Design review of a minibinder against a tail assembly chaperone

The target was a tail assembly chaperone from Ancylobacter mangrovi.

Target sequence: MKLSRIRKGVRNVTEGGWVDRIPIDALEGVAFRVRGARNPDAIKLRADLIAALDEEQRTALPADTVEAIATEVMARAVLLDWNLTDEADALIPFTPEAALDLLTDPEIGETMREGVAYAAAVVAAQGRDALETDAKN

Starting binder: DDDDDDDDDDELEKLFEKALEAFKEDRPDTLLEIIEAVENLIKARYDNFDVYWLKMALRALFYSKKSRVLERVRSR

Backbone model:
């Protein structure tokens, strides 16, 4: 197994990689730079947000609460960059605040969350696939 | 630190890999079975966040397989 391949797989999961073939028609041409959803910062942020809940909510974890926490983790700890443009074809600068606005938008938010989650899963799968291929060889 | 103890997490991520493979190989029945299994895991509360992420990622694949429906909606 080449060390550079291992380093790239680990780096993509922890520091991010670009994903540009998201299989949602509404996101054609869209690319996200994402980390794996279980990167250390995402795990820490999720734990902090759960700890801030009332004990009853922590125990029950209503679906809306899970979605809200996961969405904040997407915006702040998983999504790093994008190629989104406004109506004038100017790049929309990435910020966690802009990401949260789009990910919670009533019209497009669910589609955006699906795209980001897909991209994060691809990054994680690519790191795992590289390690398994080398172990086989 | 919870990242280091992730045997259940490996299994969920492997489900995504199987779903992605089924999608790439045009096996929609297999993809649908995996999506339904994940939806049931969410209802059983297997670490709701990991399963939520997997569900959303799998829906991206499912929407692509339903693109004929989405194309009709988009043309409205």
């Amino acid at each position: 197994m080449k060390l550079s391949r291992i380093r790239k797989g680990v780096r993509n999961v922890t520091e991010g990689g670009w994903v540009d073939r998201i299989p949602i028609d509404a996101l054609e041409g869209v690319a996200f730079r994402v980390r794996g959803a279980r990167n250390p910062d995402a795990i820490k942020l999720r734990a902090d947000l759960i700890a801030a809940l009332d004990e009853e909510q922590r125990t029950a974890l209503p679906a809306d609460t899970v979605e809200a926490i996961a969405t904040e983790v997407m915006a702040r700890a998983v999504l790093l960059d994008w190629n989104l443009t406004d109506e004038a074809d100017a790049l929309i600068p990435f910020t966690p605040e802009a990401a949260l606005d789009l990910l919670t938008d009533p019209e497009i938010g669910e589609t955006m969350r699906e795209g980001v989650a897909y991209a994060a899963a691809v990054v994680a799968a690519q790191g795992r696939d590289a390690l398994e291929t080398d172990a086989k060889n | 630190d919870d990242d280091d103890d992730d045997d259940d997490d490996d299994e969920l991520e492997k489900l995504f890999e199987k779903a992605l493979e089924a999608f790439k190989e045009d096996r929609p029945d297999t993809l649908l079975e995996i999506i339904e299994a994940v939806e049931n895991l969410i209802k059983a509360r297997y670490d709701n966040f990991d399963v939520y992420w997997l569900k959303m990622a799998l829906r991206a694949l499912f929407y692509s397989k339903k693109s004929r429906v989405l194309e009709r909606v988009r043309s409205r």

All structures and binding outcomes here are computed predictions, with no experimental measurements behind them.

1. The Leu20→Lys + Ser64→Thr variant was predicted to be a weaker binder than the starting design. Thr64 kept the loop's hold on target Pro23 and added a hydrogen bond to the backbone of target Ile24. However, Lys20 gave up leucine's light contact with target Tyr118, the pose shifted, and binder Phe16 left target Tyr118, Ala121 and Val122. Losing that hydrophobic packing probably outweighed the new bond.

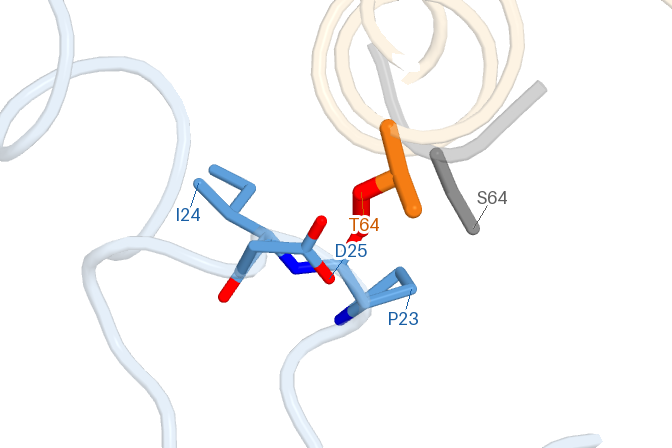
Ser64→Thr beside target Pro23, Ile24 and Asp25, with the old side chain in gray, the new one in orange and target residues in blue. Here and below, any dashes link polar atoms that lie close in one sampled model; the text counts only contacts that most of the models share.

2. For Asp3→Glu + Glu13→Asp, the predicted outcome against the starting design was a gain. Position 3 made no steady contact in either form. In the binder's first helix, Glu13 had packed and formed a salt bridge with target Arg128, whereas the shorter Asp13 paired with target Arg38. That switch was the likelier cause, though it was not tested alone. This variant became the current lead.

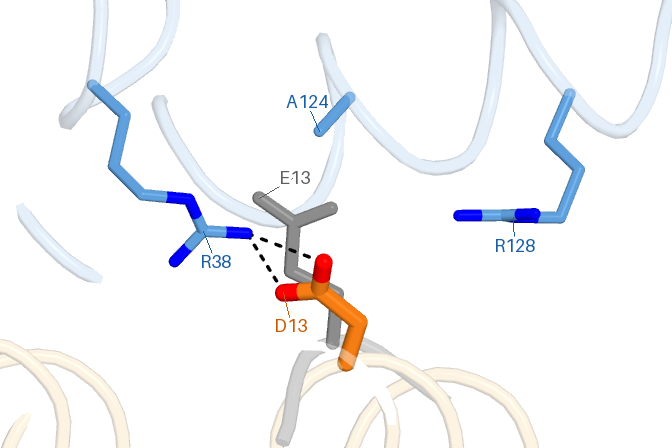
Glu13→Asp with target Arg38, Ala124 and Arg128.

3. The modelled outcome of Trp53→Glu + Met56→Val was a large loss of binding. Trp53, in the binder's third helix, had packed against target Ala37, Met74, Val78 and Ala117. Glu53 formed a salt bridge with target Arg46 instead, probably a poor exchange for covering that nonpolar patch. Val56 kept methionine's contact with target Glu114 but traded Arg113 for Ala117, and binder Tyr52 and Ser64 lost hydrogen bonds.

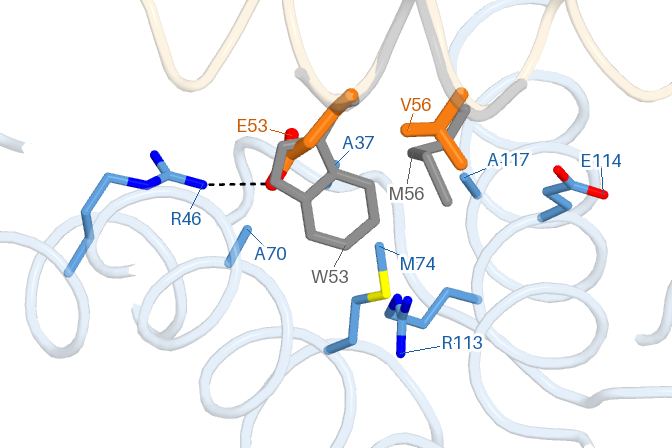
Trp53→Glu + Met56→Val with target Ala37, Arg46, Met74, Arg113, Glu114 and Ala117.

4. Carrying Met56→Val + Ser67→Glu, the binder was predicted to bind far worse than the current lead. Val56 again moved from target Arg113 to Ala117, while position 67, in a binder loop, had no steady contact before or after. Binder Leu20 left target Tyr118, and binder Lys65 left target Asp25. These changes did not readily explain so large a drop.

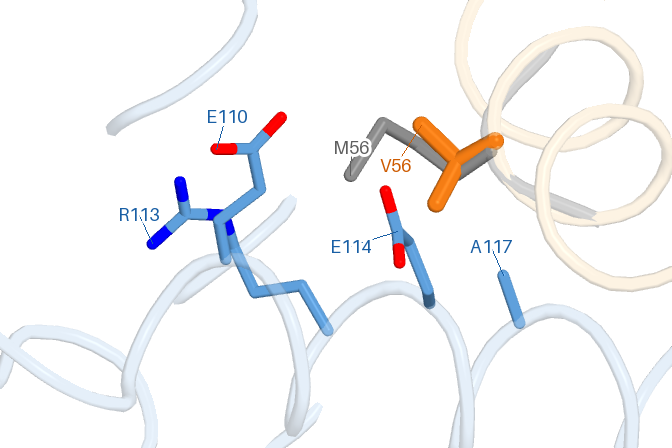
Met56→Val with target Glu110, Arg113, Glu114 and Ala117.

5. The Tyr63→Lys + Ser67→Glu variant was a weaker binder than the current lead in the prediction. Tyr63 had only grazed target Asp25, whereas Lys63 formed a salt bridge with target Glu114. Binder Asp47 also paired with target Arg46, but binder Lys65 lost Asp25. Exposed ion pairs compete with water and often contribute little, which may be why they brought no benefit here.

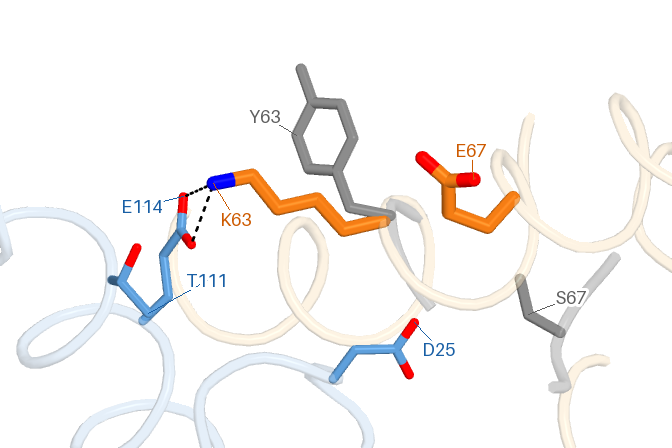
Tyr63→Lys + Ser67→Glu with target Asp25, Thr111 and Glu114.

6. Relative to the current lead, the computed outcome for Trp53→Gln + Met56→Asn was a loss. Gln53 only brushed target Ala70, Met74 and Ala117, and Asn56 sat just as loosely by target Arg113, Glu114 and Ala117. Binder Tyr52 lost its hydrogen bond to Arg113. Even without a charge, smaller polar side chains seemed unable to replace the nonpolar packing of tryptophan and methionine.

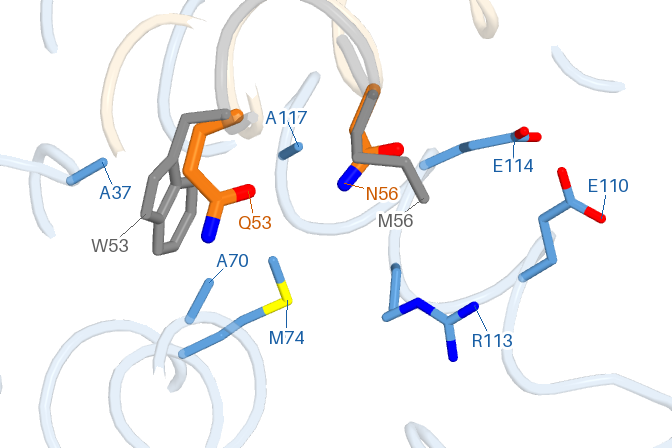
Trp53→Gln + Met56→Asn with target Ala37, Ala70, Met74, Arg113, Glu114 and Ala117.

7. The predicted result of Asp9→Leu + Tyr63→Lys + Ser67→Glu was a loss of binding. Leu9, like the aspartate before it, hardly reached target Arg38, and Glu67 had no steady partner. Lys63 packed against target Ile24 and Glu114 and formed a salt bridge with the latter. Nearby, binder Leu61 and Lys65 lost their packing on target Pro23 and Asp25, and binder Ser64 lost its hydrogen bond. The weakened grip on that target loop was a plausible cause.

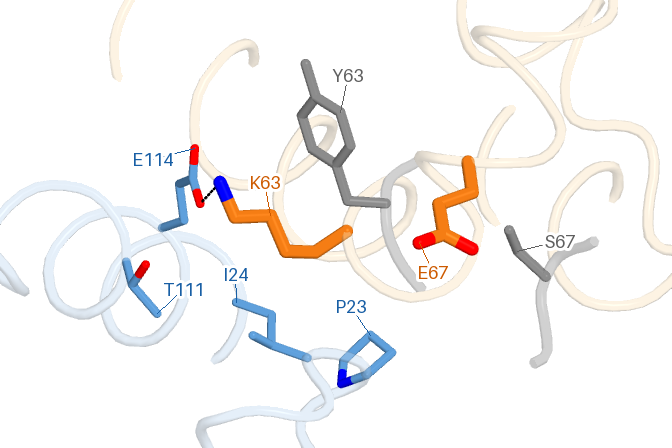
Tyr63→Lys + Ser67→Glu with target Pro23, Ile24, Thr111 and Glu114.

8. With Asp13→Leu + Asp50→Gln + Tyr52→Met, the binder was expected to bind worse than the current lead. Leu13 packed on target Ala124, Ala125 and Arg128 but gave up the salt bridge to Arg38. Neutral Gln50 lost the bridges to target Arg38 and Arg46. Met52 still touched target Val66 and Glu67, but lacked tyrosine's packing on Ala70 and its hydrogen bonds to Glu67 and Arg113. The new packing apparently did not repay these losses.

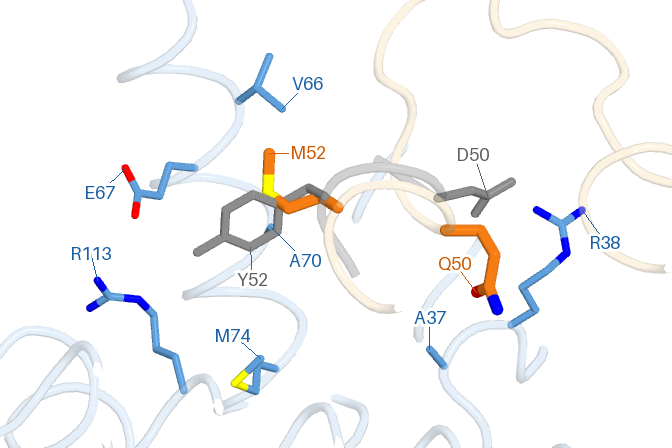
Tyr52→Met + Asp50→Gln with target Arg38, Val66, Glu67, Ala70 and Arg113.

9. The Ser64→Gly + Ser67→Glu variant was predicted to bind about as well as the current lead, which was retained. Gly64 lost serine's packing on target Pro23 but hydrogen bonded to it backbone to backbone, and Glu67 stayed free. Binder Ala60 and Tyr63 picked up contacts with target Pro23, Ile24 and Glu114, perhaps offsetting those lost by binder Leu20, Leu61 and Lys65.

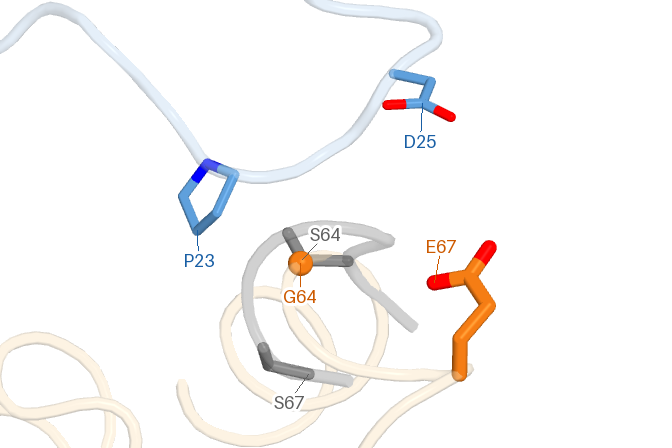
Ser64→Gly + Ser67→Glu with target Pro23 and Asp25.

10. For Phe49→Ala + Arg72→Glu, the modelled outcome against the current lead was a loss. Phe49 had packed against target Arg46, Ile50, Val66 and Ile69, whereas alanine reached only Arg46. Binder Tyr52 also lost its hydrogen bond to target Glu67. Position 72 had no steady contact in either form, so removing the ring from a largely hydrophobic site was the more likely cause.

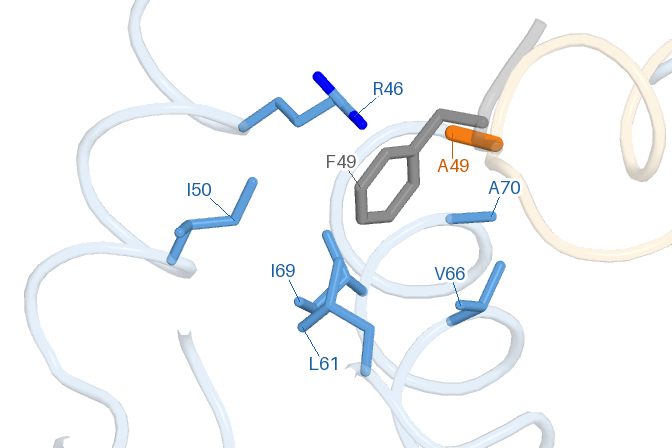
Phe49→Ala with target Arg46, Ile50, Leu61, Val66, Ile69 and Ala70.

11. The computed outcome of Asp13→Gly + Leu20→Ile + Phe23→Leu was a large loss of binding. The variant could not be placed reliably on the target. In the current lead, these first-helix residues had engaged target Arg38, Tyr118 and Pro23, respectively. Glycine removed a charge and may have loosened the helix, while the other substitutions reshaped nonpolar contacts, but their effects could not be separated.

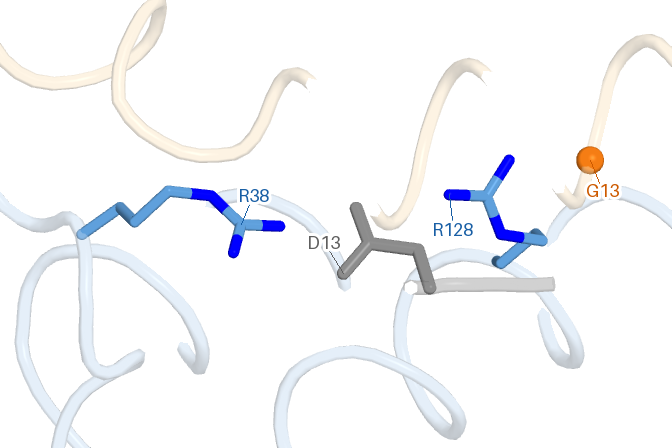
Asp13→Gly with target Arg38 and Arg128, the variant being laid onto the earlier design's pose.

12. Carrying Glu17→Gln + Ser64→Val, the binder was predicted to bind far worse than the current lead. Glu17 had packed on target Ala125 and Arg128 and formed a salt bridge with the arginine, whereas Gln17 merely grazed Ala125. Val64 still packed on target Pro23 but had no hydroxyl to bond to its backbone. Losing polar anchors in two separate regions probably explained the drop.

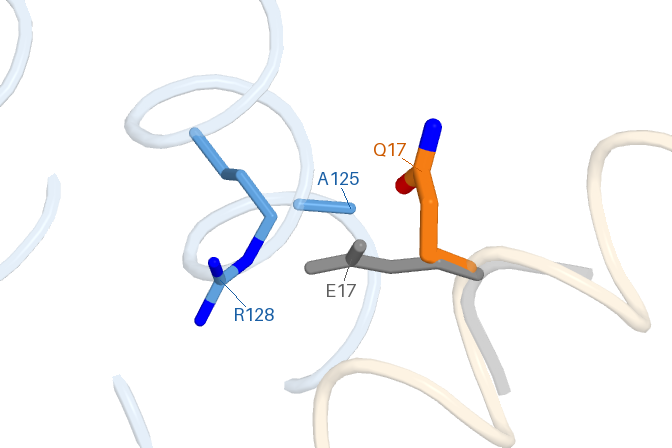
Glu17→Gln with target Ala125 and Arg128.

13. The Glu17→Tyr + Trp53→Ser + Met56→Asn variant was modelled as a far weaker binder than the current lead. No dependable bound arrangement emerged. The substitutions removed the acid facing target Arg128, the ring covering target Met74 and Val78, and the methionine lying against target Arg113 and Glu114. Together, those were probably too much of the interface to give up.

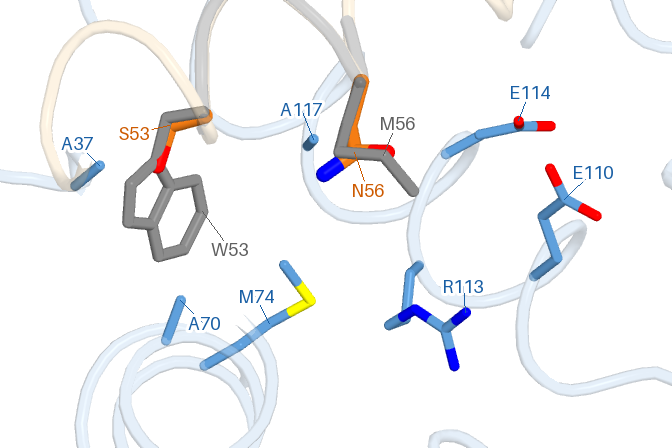
Trp53→Ser + Met56→Asn with target Ala37, Met74, Arg113, Glu114 and Ala117.

14. Against the current lead, the predicted outcome for Glu17→Asp + Arg45→His + Met56→Val was a large gain. Asp17 kept the salt bridge to target Arg128, though not glutamate's packing, and position 45 still had no steady contact. Val56 now packed on target Arg113, Glu114 and Ala117 together. Binder Asp13, Phe16 and Asp47 gained contacts with target Arg128, Ala125 and Arg46, respectively, while binder Tyr52 lost its bond to Arg113. Because Val56 had also appeared in variants 3 and 4, the benefit seemed to depend on the combination, perhaps through closer seating of the helices. This variant became the current lead.

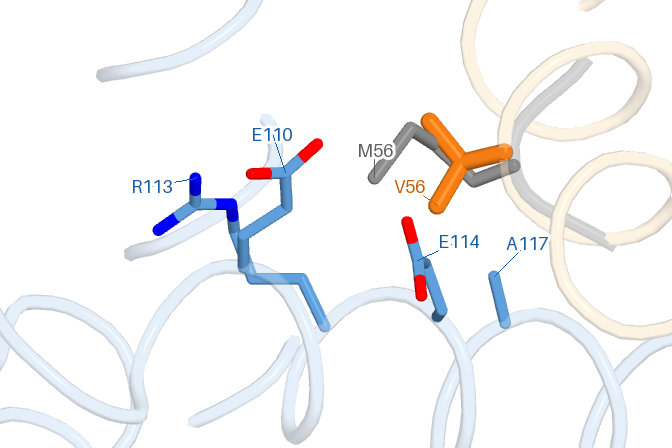
Met56→Val with target Glu110, Arg113, Glu114 and Ala117.

15. The expected outcome of Trp53→Glu + Tyr63→Lys + Ser67→Glu was a large loss of binding. The binding position became uncertain. Neither Tyr63 nor Ser67 had steadily touched the target in the current lead, whereas Trp53 had covered target Ala37, Met74, Val78 and Ala117. A carboxylate on that patch was the obvious suspect, although the other substitutions may have contributed.

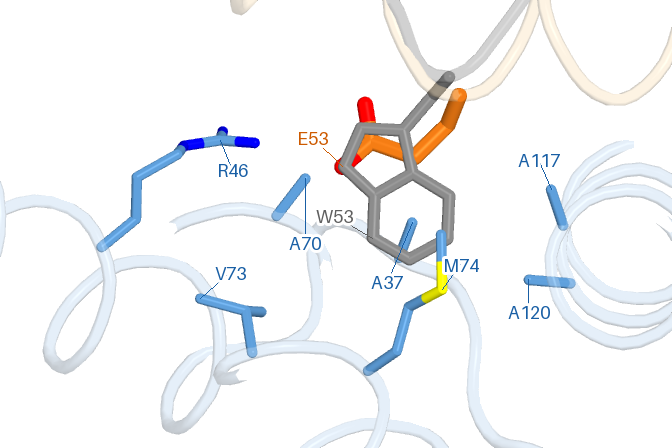
Trp53→Glu with target Ala37, Arg46, Val73, Met74 and Ala117.

16. With Leu61→Ile + Ser64→Gly + Ser67→Glu, the binder was computed to bind far worse than the current lead. Leu61 had spanned target Pro23 and Tyr118, but Ile61 reached only Tyr118. Gly64 bonded to Pro23 through its backbone without packing on it, and Glu67 stayed free. Binder Phe16 left Tyr118, and binder Lys65 left target Asp25. Isoleucine's branch near the backbone may have suited this junction poorly.

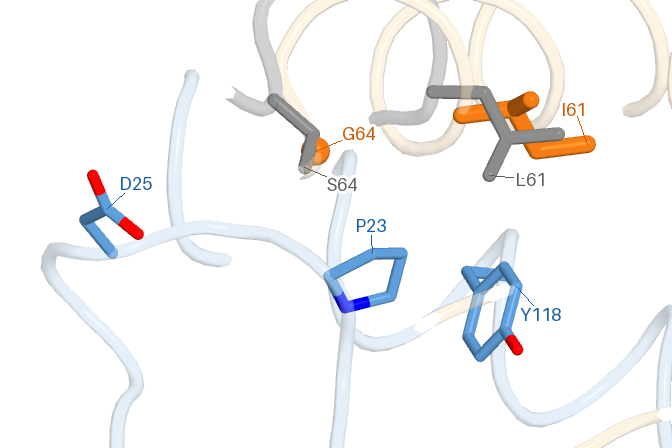
Leu61→Ile + Ser64→Gly with target Pro23, Asp25 and Tyr118.

17. The Asp9→Leu + Leu61→Ile + Ser67→Glu variant was predicted to be a weaker binder than the current lead. Leu9 packed on target Arg38, which aspartate had only brushed, and binder Asp50 replaced Asp47 as the partner of target Arg46. Even with Ser64 retained, Ile61 again missed target Pro23 and binder Phe16 again left target Tyr118, strengthening the inference that leucine's shape mattered.

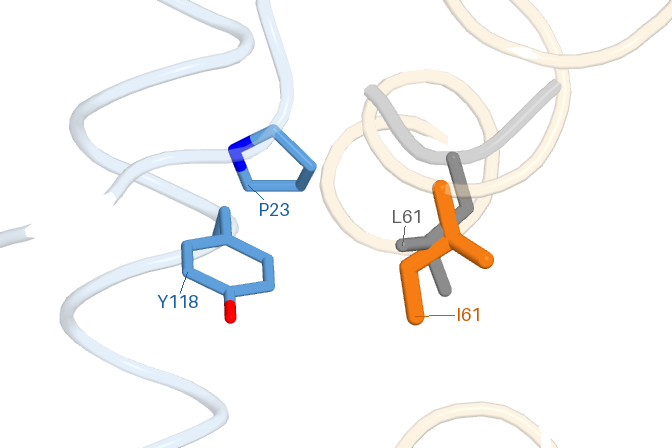
Leu61→Ile with target Pro23 and Tyr118.

18. For Asp9→Leu + Ser64→Gly, the modelled outcome relative to the current lead was a loss. Leu9 again packed on target Arg38. Gly64 left target Pro23 for a backbone hydrogen bond with target Asp25, and binder Val56 and Arg59 lost their packing on target Arg113 and Glu114, respectively. Glycine had been tolerated in variant 9, so any cost it carried probably depended on the surrounding sequence.

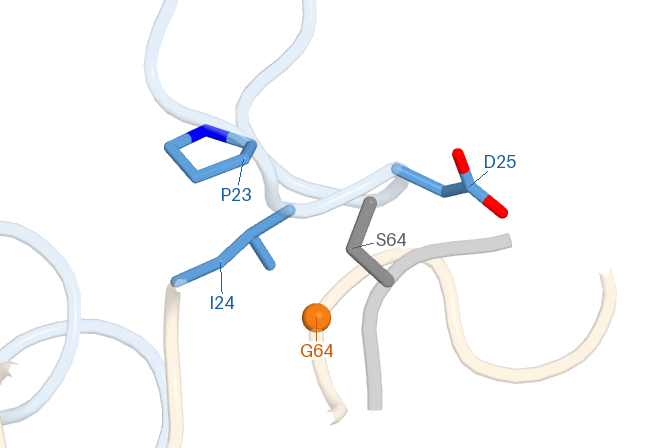
Ser64→Gly with target Pro23, Ile24 and Asp25.

19. The predicted outcome of Asp9→Leu + Tyr63→Lys + Ser67→Glu, this time on the newer lead, was a large loss of binding. Leu9 packed on target Arg38, Lys63 formed a salt bridge with target Glu114 where tyrosine had made no steady contact, and Glu67 remained free. Binder Asp50 again displaced Asp47 at target Arg46, and binder Val56 lost target Arg113. The contacts did not account for the size of the decline.

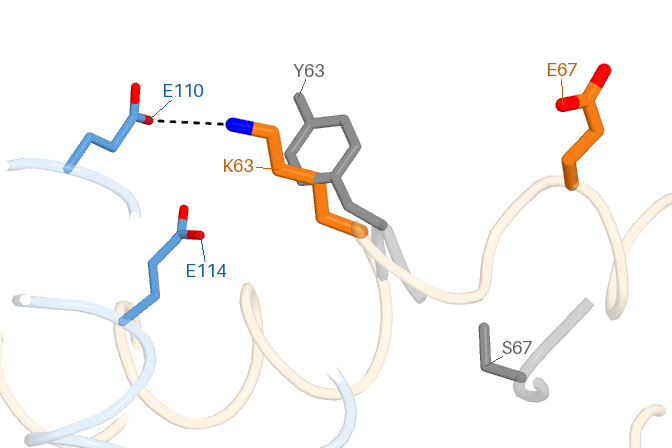
Tyr63→Lys + Ser67→Glu with target Glu110 and Glu114.

The best design was variant 14, carrying Asp3→Glu + Glu13→Asp + Glu17→Asp + Arg45→His + Met56→Val. It was predicted to bind far better than the starting design, with a confidently modelled interface.

Final binder: DDEDDDDDDDELDKLFDKALEAFKEDRPDTLLEIIEAVENLIKAHYDNFDVYWLKVALRALFYSKKSRVLERVRSR

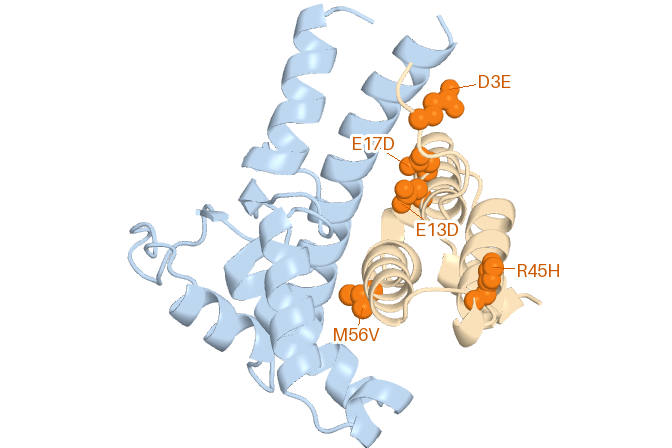
The whole final complex, with the target in pale blue, the binder in pale orange and the side chains that differ from the start as orange spheres.

Overall, the predictions favored large nonpolar side chains on the target's hydrophobic patches. Binder Trp53 covered target Ala37, Met74, Val78 and Ala117, binder Phe49 lay against target Ile50, Val66 and Ile69, and binder Phe16 packed on target Tyr118, Ala121, Val122 and Ala125. Binder Tyr52 combined packing with a hydrogen bond to target Glu67, and binder Leu20 and Leu61 flanked target Tyr118. Valine at binder position 56 was favored only alongside Asp17 and His45.

Around this core, the predictions favored acids facing the target's arginines, particularly binder Asp13 and Asp17 by Arg38 and Arg128. They also favored holding the target's Pro23 loop with binder Phe23, Leu61 and a hydrogen-bonding Ser64.

They disfavored variants with polar or charged residues at binder position 53, alanine at 49, isoleucine at 61, or no acid at 13 or 17. No variant containing Leu9, Lys63 or Glu67 improved predicted binding, even when it added contacts. Because every substitution was tested with others, these preferences remained inferences from combinations.